Designing a two-helix minibinder against a DUF2087 protein

The binder covers a surface near the N-terminus of a DUF2087 domain-containing protein from Micrococcales. This surface consists of helical stretches and a short leucine-proline-proline loop, with charged side chains bordering nonpolar ones. All structures and binding effects here are model predictions, and experiments might disagree.

Target sequence: MTQDADLKTVIRARMERTGETYTAAQAAVLALPPPEVTRAVDEIARLVRPFVDGERIVSIPVKRRRRVAVLLHLLSRFEIGRSYAESEVTAILGAAHEDHAWLRRELVNYRYLHRDSGIYRVTTSVPERDATEAQEIPVDEAAFLRSLRTHRGQVQAPG

Starting binder: DEEEKRLTRVLITLLRYARDYAREFIESGGSPVERERALANAKIAYDLAADVLAALKAKRRRRQ

The predicted pose of the binder on its target:
Amino acid sequence: MTQDADLKTVIRARMERTGETYTAAQAAVLALPPPEVTRAVDEIARLVRPFVDGERIVSIPVKRRRRVAVLLHLLSRFEIGRSYAESEVTAILGAAHEDHAWLRRELVNYRYLHRDSGIYRVTTSVPERDATEAQEIPVDEAAFLRSLRTHRGQVQAPG
Amino acid sequence: DEEEKRLTRVLITLLRYARDYAREFIESGGSPVERERALANAKIAYDLAADVLAALKAKRRRRQ
Repeated sequence: MTQDADLKTVIRARMERTGETYTAAQAAVLALPPPEVTRAVDEIARLVRPFVDGERIVSIPVKRRRRVAVLLHLLSRFEIGRSYAESEVTAILGAAHEDHAWLRRELVNYRYLHRDSGIYRVTTSVPERDATEAQEIPVDEAAFLRSLRTHRGQVQAPG
Repeated sequence: DEEEKRLTRVLITLLRYARDYAREFIESGGSPVERERALANAKIAYDLAADVLAALKAKRRRRQ
């Protein structure tokens, strides 16, 4: 379900058939992620498993596709819509690995974090990729980034 | 009718979700937790598709 009008259509259909309130029907509809989102999240988890111990990244992968998987894994520790000072970004990344400055630069270079006037934000759009960059991306990038919006955008997506 | 077209599109999408999650359950490439989640999601997709189908049927009856 990708459009707000489509989501509202499902919510209203459920209310009509079940008698549920709008809020209850909405919760039921939003509990169902698109399968491609689930697949992307699961694949990142599988790709990073050899490099993750709890909240730590125990080693940074040599191969670029695995490194991008680690970047996406770390990106999931940030909230979409929240602004971060550099010190907050450093705290989040430093909890994962000692080379937090390199990780921060890589997240910006891959356009997963955007920096403006000393403030960092998670990307709200899928980065544009040429054919060479696309080969480095290990999953459906749009689907993975959509997973970061589940708590906010699909429930309260104002125009 | 634009509403009927939207209901039909949404129904087809939910049926595809149900198919895809059922496939993930059957193919057992994931952990037991992942398989259980896939089955639960397939059931939810099916239930939502039934809701939409009921709305589509009601819409067609009102046009007569």

The binder has 64 residues. Its first helix runs from target Asp6 past the Leu32-Pro33-Pro34 loop to Arg39, and its second returns from target Asp42 toward Arg14 and Arg17. Each mutant is made from, and compared with, the incumbent, the best design so far.

1. Changing Ala45 to Lys gives a far poorer predicted binder. In the second helix, the alanine's methyl group rests against target Leu32. The lysine instead hydrogen-bonds to the backbone of target Ala31, and the binder adopts a different pose. A long, charged side chain probably cannot be accommodated in the original arrangement, so a new hydrogen bond need not mean a better fit.

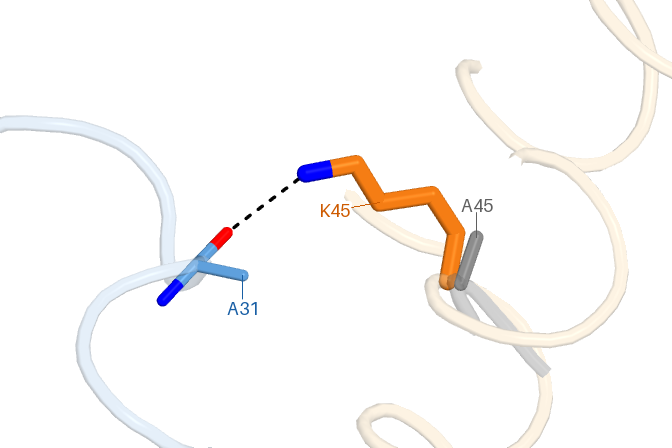
Ala45 to Lys near target Ala31, with the old binder laid onto the new pose, the old side chain gray, the new one orange and target residues blue. These views use one predicted model apiece and draw its polar contacts as dashes; only those that persist from model to model count as bonds in the text.

2. The mutant combining Tyr21 to Glu, Glu24 to Arg, Val52 to Ile and Ala54 to Asp ranks far lower. Binder Tyr21 lies against target Leu32, Pro35 and Thr38, hydrogen-bonding to Thr38 and the Pro33 backbone; glutamate retains only a touch on Thr38. Arg24 gives up the salt bridge to target Arg39, and the pose shifts. Ile52 adds contact with target Thr9 and Asp54 pairs with target Arg17, without rescuing the design. Losing the ring is a plausible cause, though it is not isolated.

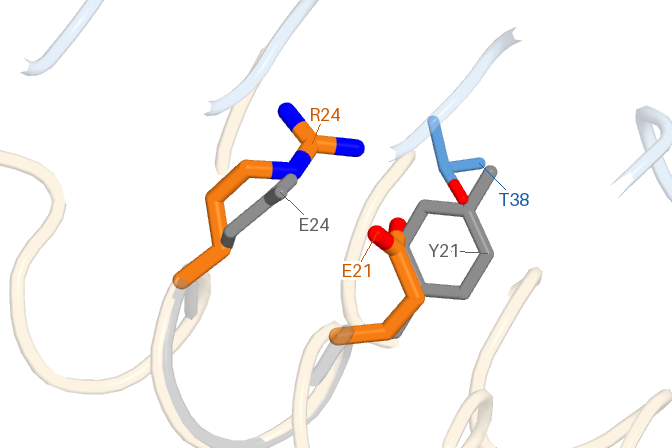
Tyr21 to Glu and Glu24 to Arg with target Thr38, the old binder laid onto the new pose.

3. With Asp47 to Glu, the design ranks about the same, and the incumbent stays. Either acid at this second-helix position only grazes target Arg17. The mutation preserves the charge and adds a methylene group at the fringe of the interface, where it seems to matter little.

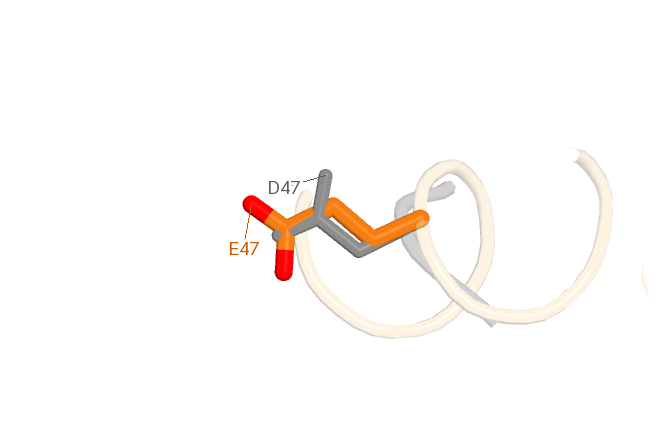
Asp47 to Glu, with no target residue close enough to draw.

4. Ala45 to Leu makes the design far less likely to bind, by the model. No reliable pose emerges, so the new contacts cannot be read. Leucine might seem a natural partner for target Leu32, but it fares badly just as lysine does. This suggests that the position needs a small side chain, and that being nonpolar is not enough.

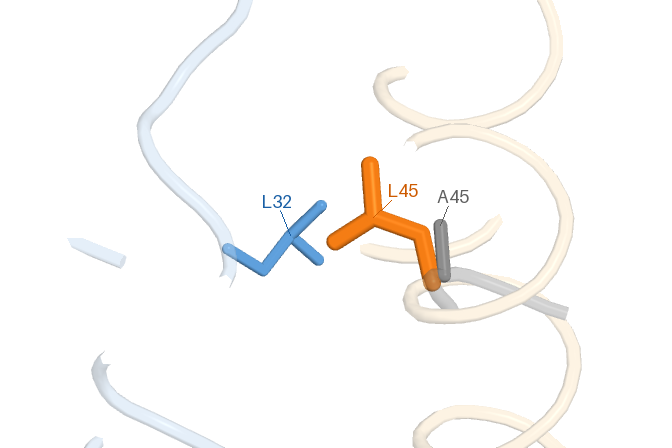
Ala45 to Leu beside target Leu32, the mutant laid onto the earlier design's pose.

5. Mutating Val10 to Leu produces a far poorer predicted binder. The valine, in the first helix, nestles against target Met1 and Asp6. Leucine contacts Pro158 in the target's C-terminal tail instead, while binder Arg6 and Leu7 both lose target Thr9. Valine branches at its beta carbon and leucine one carbon farther out, and that change of shape may unseat this end of the helix.

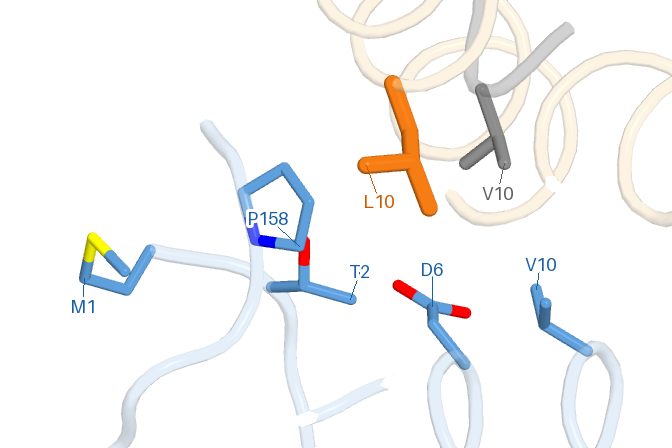
Val10 to Leu with target Met1, Thr2, Asp6, Val10 and Pro158.

6. Together, Thr13 to Ser, Tyr17 to Leu, Asp51 to Gln and Ala55 to Glu rank far lower. In the incumbent, Thr13 touches target Met1, and Tyr17 hydrogen-bonds to the Met1 backbone while covering target Leu32, Pro34 and Pro35. On the second helix, Asp51 pairs with target Arg14 and Arg17, and Ala55 meets target Ala13. The model cannot place the mutant with confidence, and with both helices altered, no single mutation can be blamed.

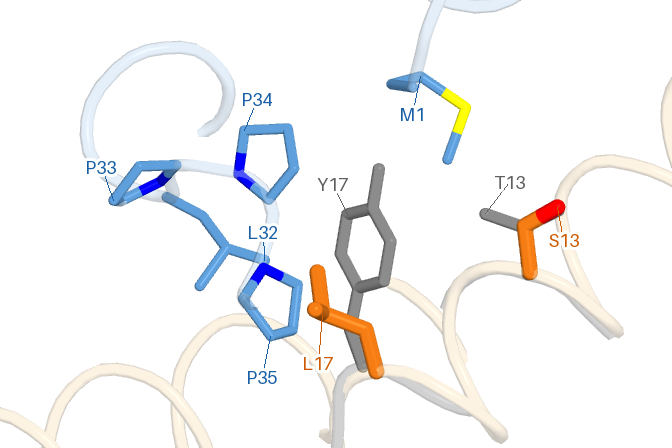
Tyr17 to Leu and Thr13 to Ser near target Met1 and Leu32 through Pro35, the mutant laid onto the earlier design's pose.

7. Glu24 to Met yields a better predicted binder, which becomes the incumbent. The glutamate, late in the first helix, forms a salt bridge with target Arg39; methionine lies against target Thr38 instead. Elsewhere, binder Ala45 and Leu48 ease away from target Leu32. An exposed salt bridge often contributes little because water competes for both charges, so covering the threonine with a flexible nonpolar chain may be the better bargain.

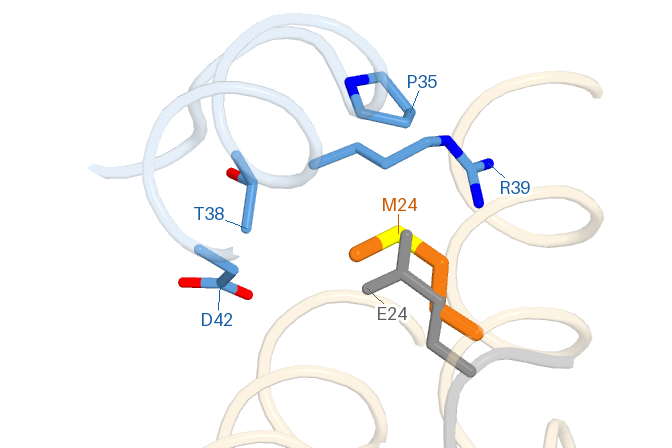
Glu24 to Met with target Pro35, Thr38, Arg39 and Asp42.

8. Replacing Arg6 with Gln leaves the ranking about level, so arginine stays. Near the start of the first helix, it touches target Ala5 and Thr9 and forms a salt bridge with target Asp6. Glutamine loses the bridge but hydrogen-bonds to Thr9 and the Ala5 backbone. One set of polar interactions apparently substitutes for the other.

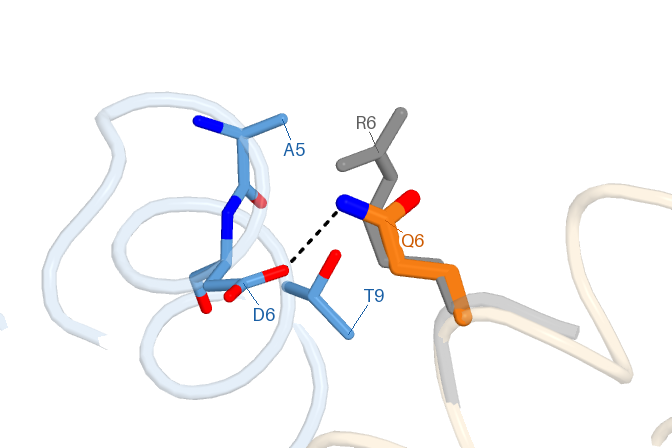
Arg6 to Gln with target Ala5, Asp6 and Thr9.

9. After Val10 to Lys, the design is far less likely to bind, by the model. Lysine trades the valine's close fit for a salt bridge with target Asp6. The pose shifts, binder Arg9 loses its own bridge to that aspartate, and binder Leu14 leaves target Met1. The new ion pair thus comes at the cost of an existing one and, as with leucine, the valine's compact shape seems to be missed.

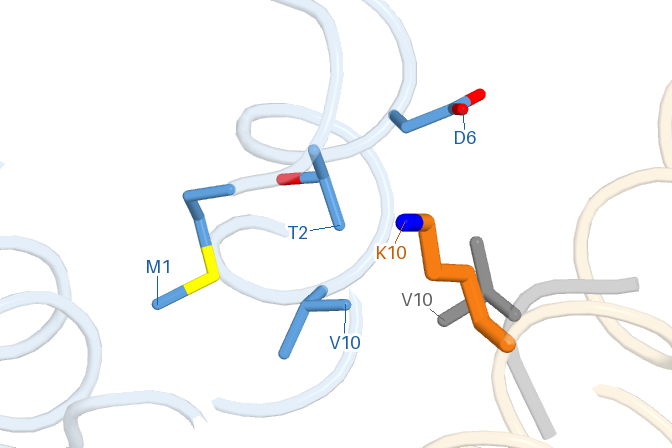
Val10 to Lys with target Met1, Thr2, Asp6 and Val10.

10. The combination of Leu14 to Tyr, Asn41 to Arg, Ile44 to Leu and Asp51 to Ala ranks higher, and all four mutations pass into the new incumbent. Tyr14 keeps contact with target Val10 and exchanges target Met1 for Leu32. Arg41 and Leu44 remain against that leucine, with Arg41 also reaching target Pro33 and hydrogen-bonding to target Thr38. Ala51 surrenders the salt bridges to target Arg14 and Arg17 but still touches target Ala13 and Arg17. Fuller coverage of the loop may outweigh the lost ion pairs, although the credit belongs to the set.

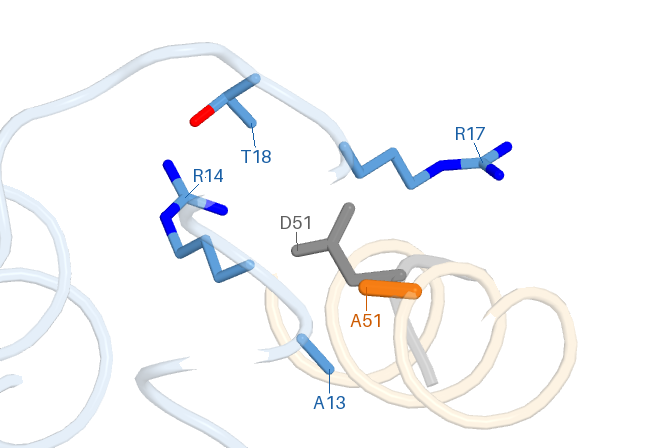
Asp51 to Ala with target Ala13, Arg14, Arg17 and Thr18.

11. A mutant carrying Arg6 to Val, Tyr17 to Leu, Glu34 to Gln and Asp47 to Glu is a far poorer predicted binder. Some changes look attractive: Gln34 replaces a like-charge encounter with target Asp42 by a hydrogen bond, and Glu47 pairs with target Arg14. However, Val6 cannot bridge to target Asp6, Leu17 lets go of target Leu32 and Pro34, and binder Tyr21 also loses Leu32. Both mutants containing Leu17 fare badly, which hints that the loop favors a broad ring there, but neither isolates it.

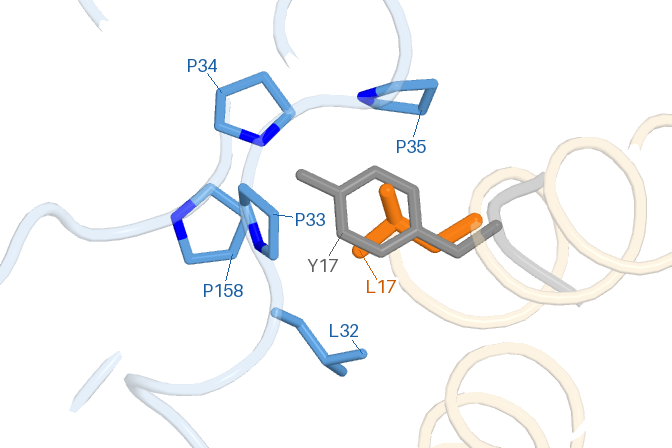
Tyr17 to Leu with target Leu32 through Pro35 and Pro158.

12. Asp20 to Glu is about as likely to bind as the incumbent, by the model, and is not retained. Both acids touch target Pro35 from the first helix. The longer glutamate reaches a salt bridge with target Arg39 but also approaches the negative charge of target Glu36. Attraction and repulsion may roughly cancel.

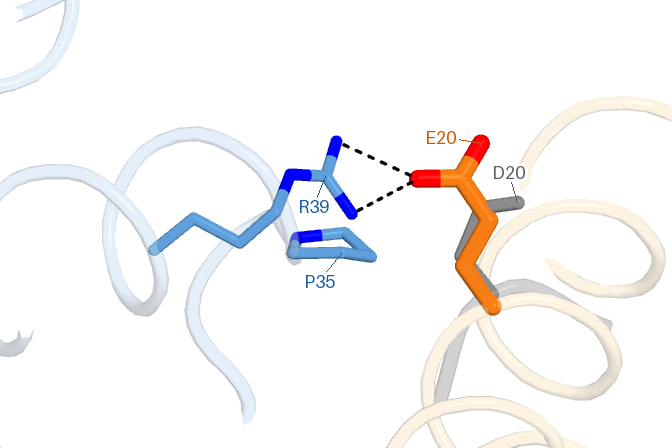
Asp20 to Glu with target Pro35 and Arg39.

13. For Lys43 to Gln, the rank is essentially unchanged, and lysine remains. Neither side chain makes lasting contact with the target from this spot on the second helix. Both are polar and comfortable in helices, so a neutral result is unsurprising.

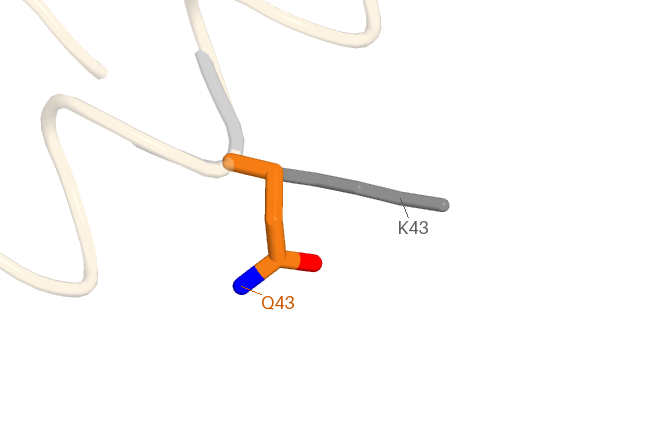
Lys43 to Gln, with no target residue near enough to show.

14. Val10 to Ile, Leu11 to Ala, Asp20 to Glu and Arg41 to Asn together give a comparable predicted binder, and the incumbent stands. Ile10 keeps target Asp6 and adds target Thr9 and Val10. Unlike leucine and lysine, isoleucine shares valine's beta branch, which may explain its tolerance here. Position 11 stays off the interface, and Glu20 behaves as before. Asn41 holds target Leu32 but gives up Pro33 and the Thr38 hydrogen bond, so these arginine contacts seem dispensable, unless the other mutations compensate.

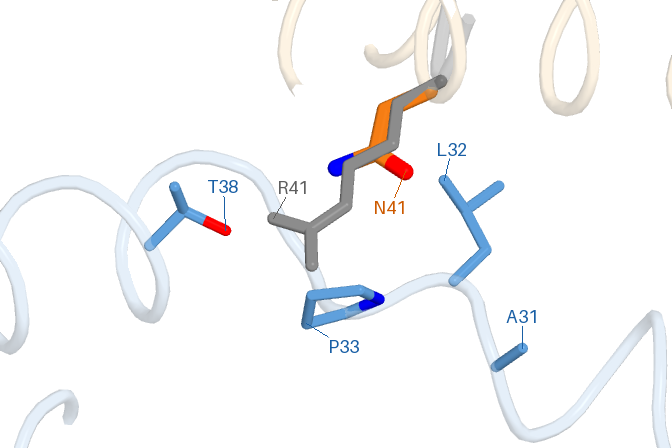
Arg41 to Asn with target Ala31, Leu32, Pro33 and Thr38.

15. With Arg9 to Glu, Arg16 to Glu, Ala50 to Gly and Ala55 to Glu, the design ranks lower. The charge reversals on the first helix remove salt bridges to target Asp6 and Glu36, respectively. Positions 50 and 55 only brush the target before and after, though glycine tends to destabilize a helix. Turning the binder more negative beside acidic target residues is a reasonable explanation, but the effects are not separated.

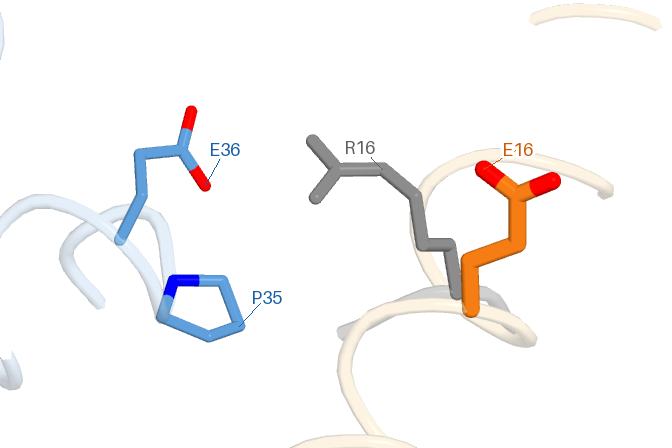
Arg16 to Glu with target Pro35 and Glu36.

16. Combining Arg9 to Asp, Tyr17 to Phe, Tyr21 to Phe and Glu34 to Leu leaves the design far less likely to bind, by the model. Both phenylalanines preserve the ring contacts around the target's loop, but Phe21 lacks the hydroxyl that hydrogen-bonds to target Thr38 and the Pro33 backbone. Asp9 loses the bridge to target Asp6, and Leu34 scarcely reaches target Asp42. Since the rings stay in place, the missing polar interactions are the likelier cause, though their shares are unknown.

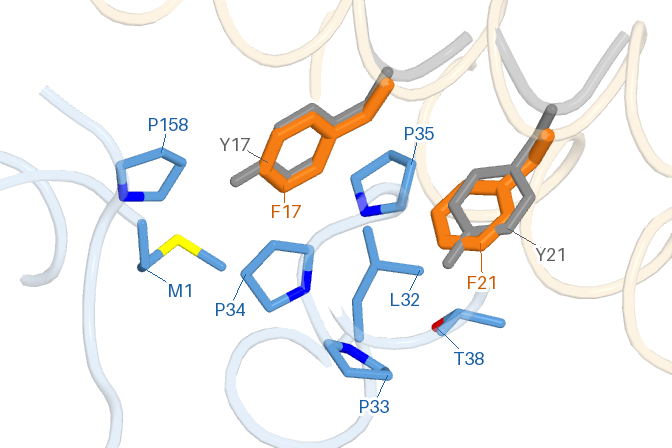
Tyr21 to Phe and Tyr17 to Phe with target Met1, Leu32 through Pro35, Thr38 and Pro158.

17. The Lys5 to Arg mutant ranks alongside the incumbent and is not carried forward. At this position early in the first helix, neither residue engages the target consistently. The positive charge is conserved, and the interface has little reason to respond.

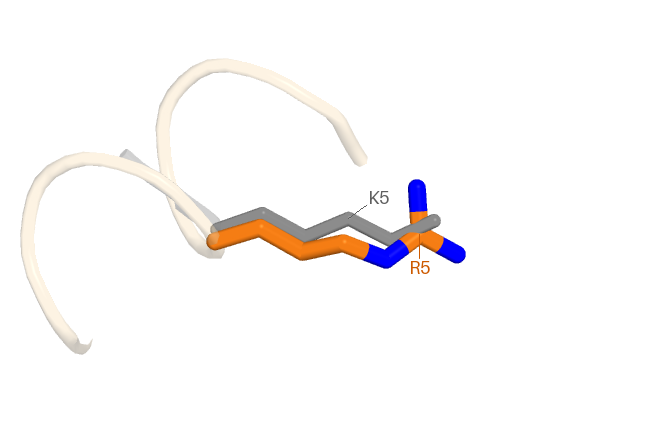
Lys5 to Arg, with no target residue within drawing range.

18. Changing Ala45 to Trp makes a poorer predicted binder. In this incumbent the alanine only skims target Leu32, whereas tryptophan spreads over Leu32, Pro33 and Pro34 and hydrogen-bonds to the Pro33 backbone. Farther away, binder Arg6 loses target Ala5 and Thr9, and binder Arg9 loses its bridge to target Asp6. The bulky ring may gain local contact by levering the first helix off its seat. The penalty is milder than for lysine or leucine, although those were tried in the starting design.

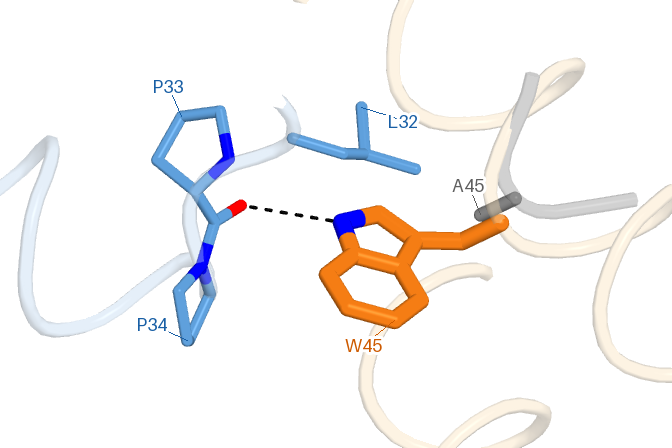
Ala45 to Trp with target Leu32, Pro33 and Pro34.

19. Leu48 to Met brings no appreciable change in rank, so leucine is kept. From the second helix, it contacts target Val10, Arg14 and Val29. Methionine preserves these and adds target Ala28. This largely nonpolar patch appears to accept either of two similarly sized hydrophobic side chains.

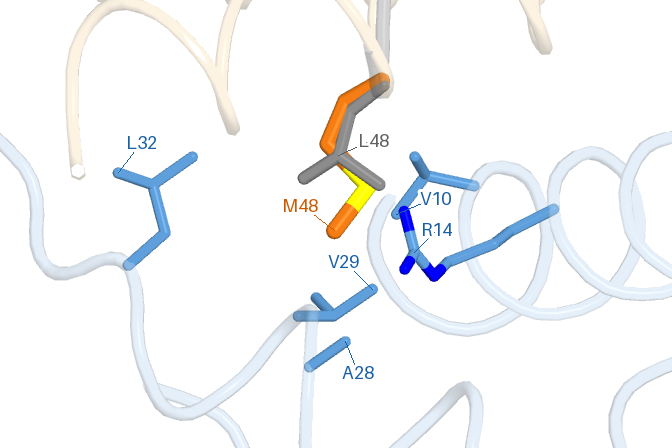
Leu48 to Met with target Val10, Arg14, Ala28, Val29 and Leu32.

The best design overall is mutant 10, which carries Leu14 to Tyr, Glu24 to Met, Asn41 to Arg, Ile44 to Leu and Asp51 to Ala. It is a far better predicted binder than the start, and its interface is modelled with confidence.

Final binder: DEEEKRLTRVLITYLRYARDYARMFIESGGSPVERERALARAKLAYDLAAAVLAALKAKRRRRQ

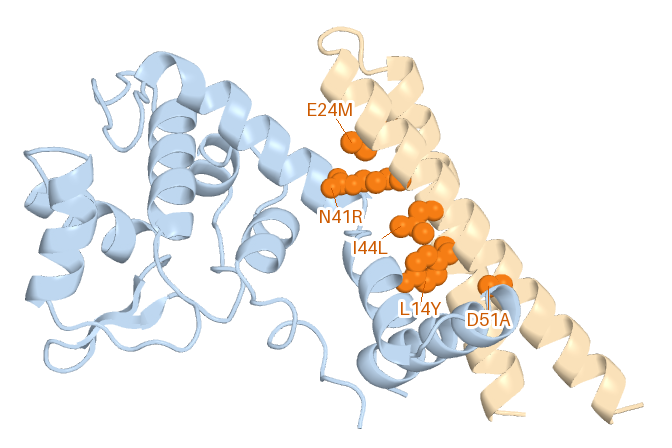
The final complex, with the target pale blue, the binder pale orange and side chains that differ from the start as orange spheres.

The predictions favor a binder that surrounds target Leu32 and the neighboring prolines. Binder Tyr14, Tyr17, Tyr21 and Leu44 provide this cover, with Tyr21 also hydrogen-bonding to target Thr38 and the Pro33 backbone, although the evidence for these residues comes from combined mutations. Arg41 joins them but appears replaceable. Position 24 does better with methionine against target Thr38 than with glutamate, and position 48 accepts leucine or methionine over target Val10 and Val29.

At the edges, the model favors keeping binder Arg9 and Arg16 opposite target Asp6 and Glu36, while binder position 6 takes arginine or glutamine. Binder position 10 suits a beta-branched residue, and position 45 suits alanine. The changes to avoid are enlarging position 45, putting leucine or lysine at 10 and, more tentatively, replacing Tyr17 or Tyr21 or placing acids at 9 and 16. An added salt bridge or hydrogen bond is a poor predicted trade when it disturbs the seating of the helices.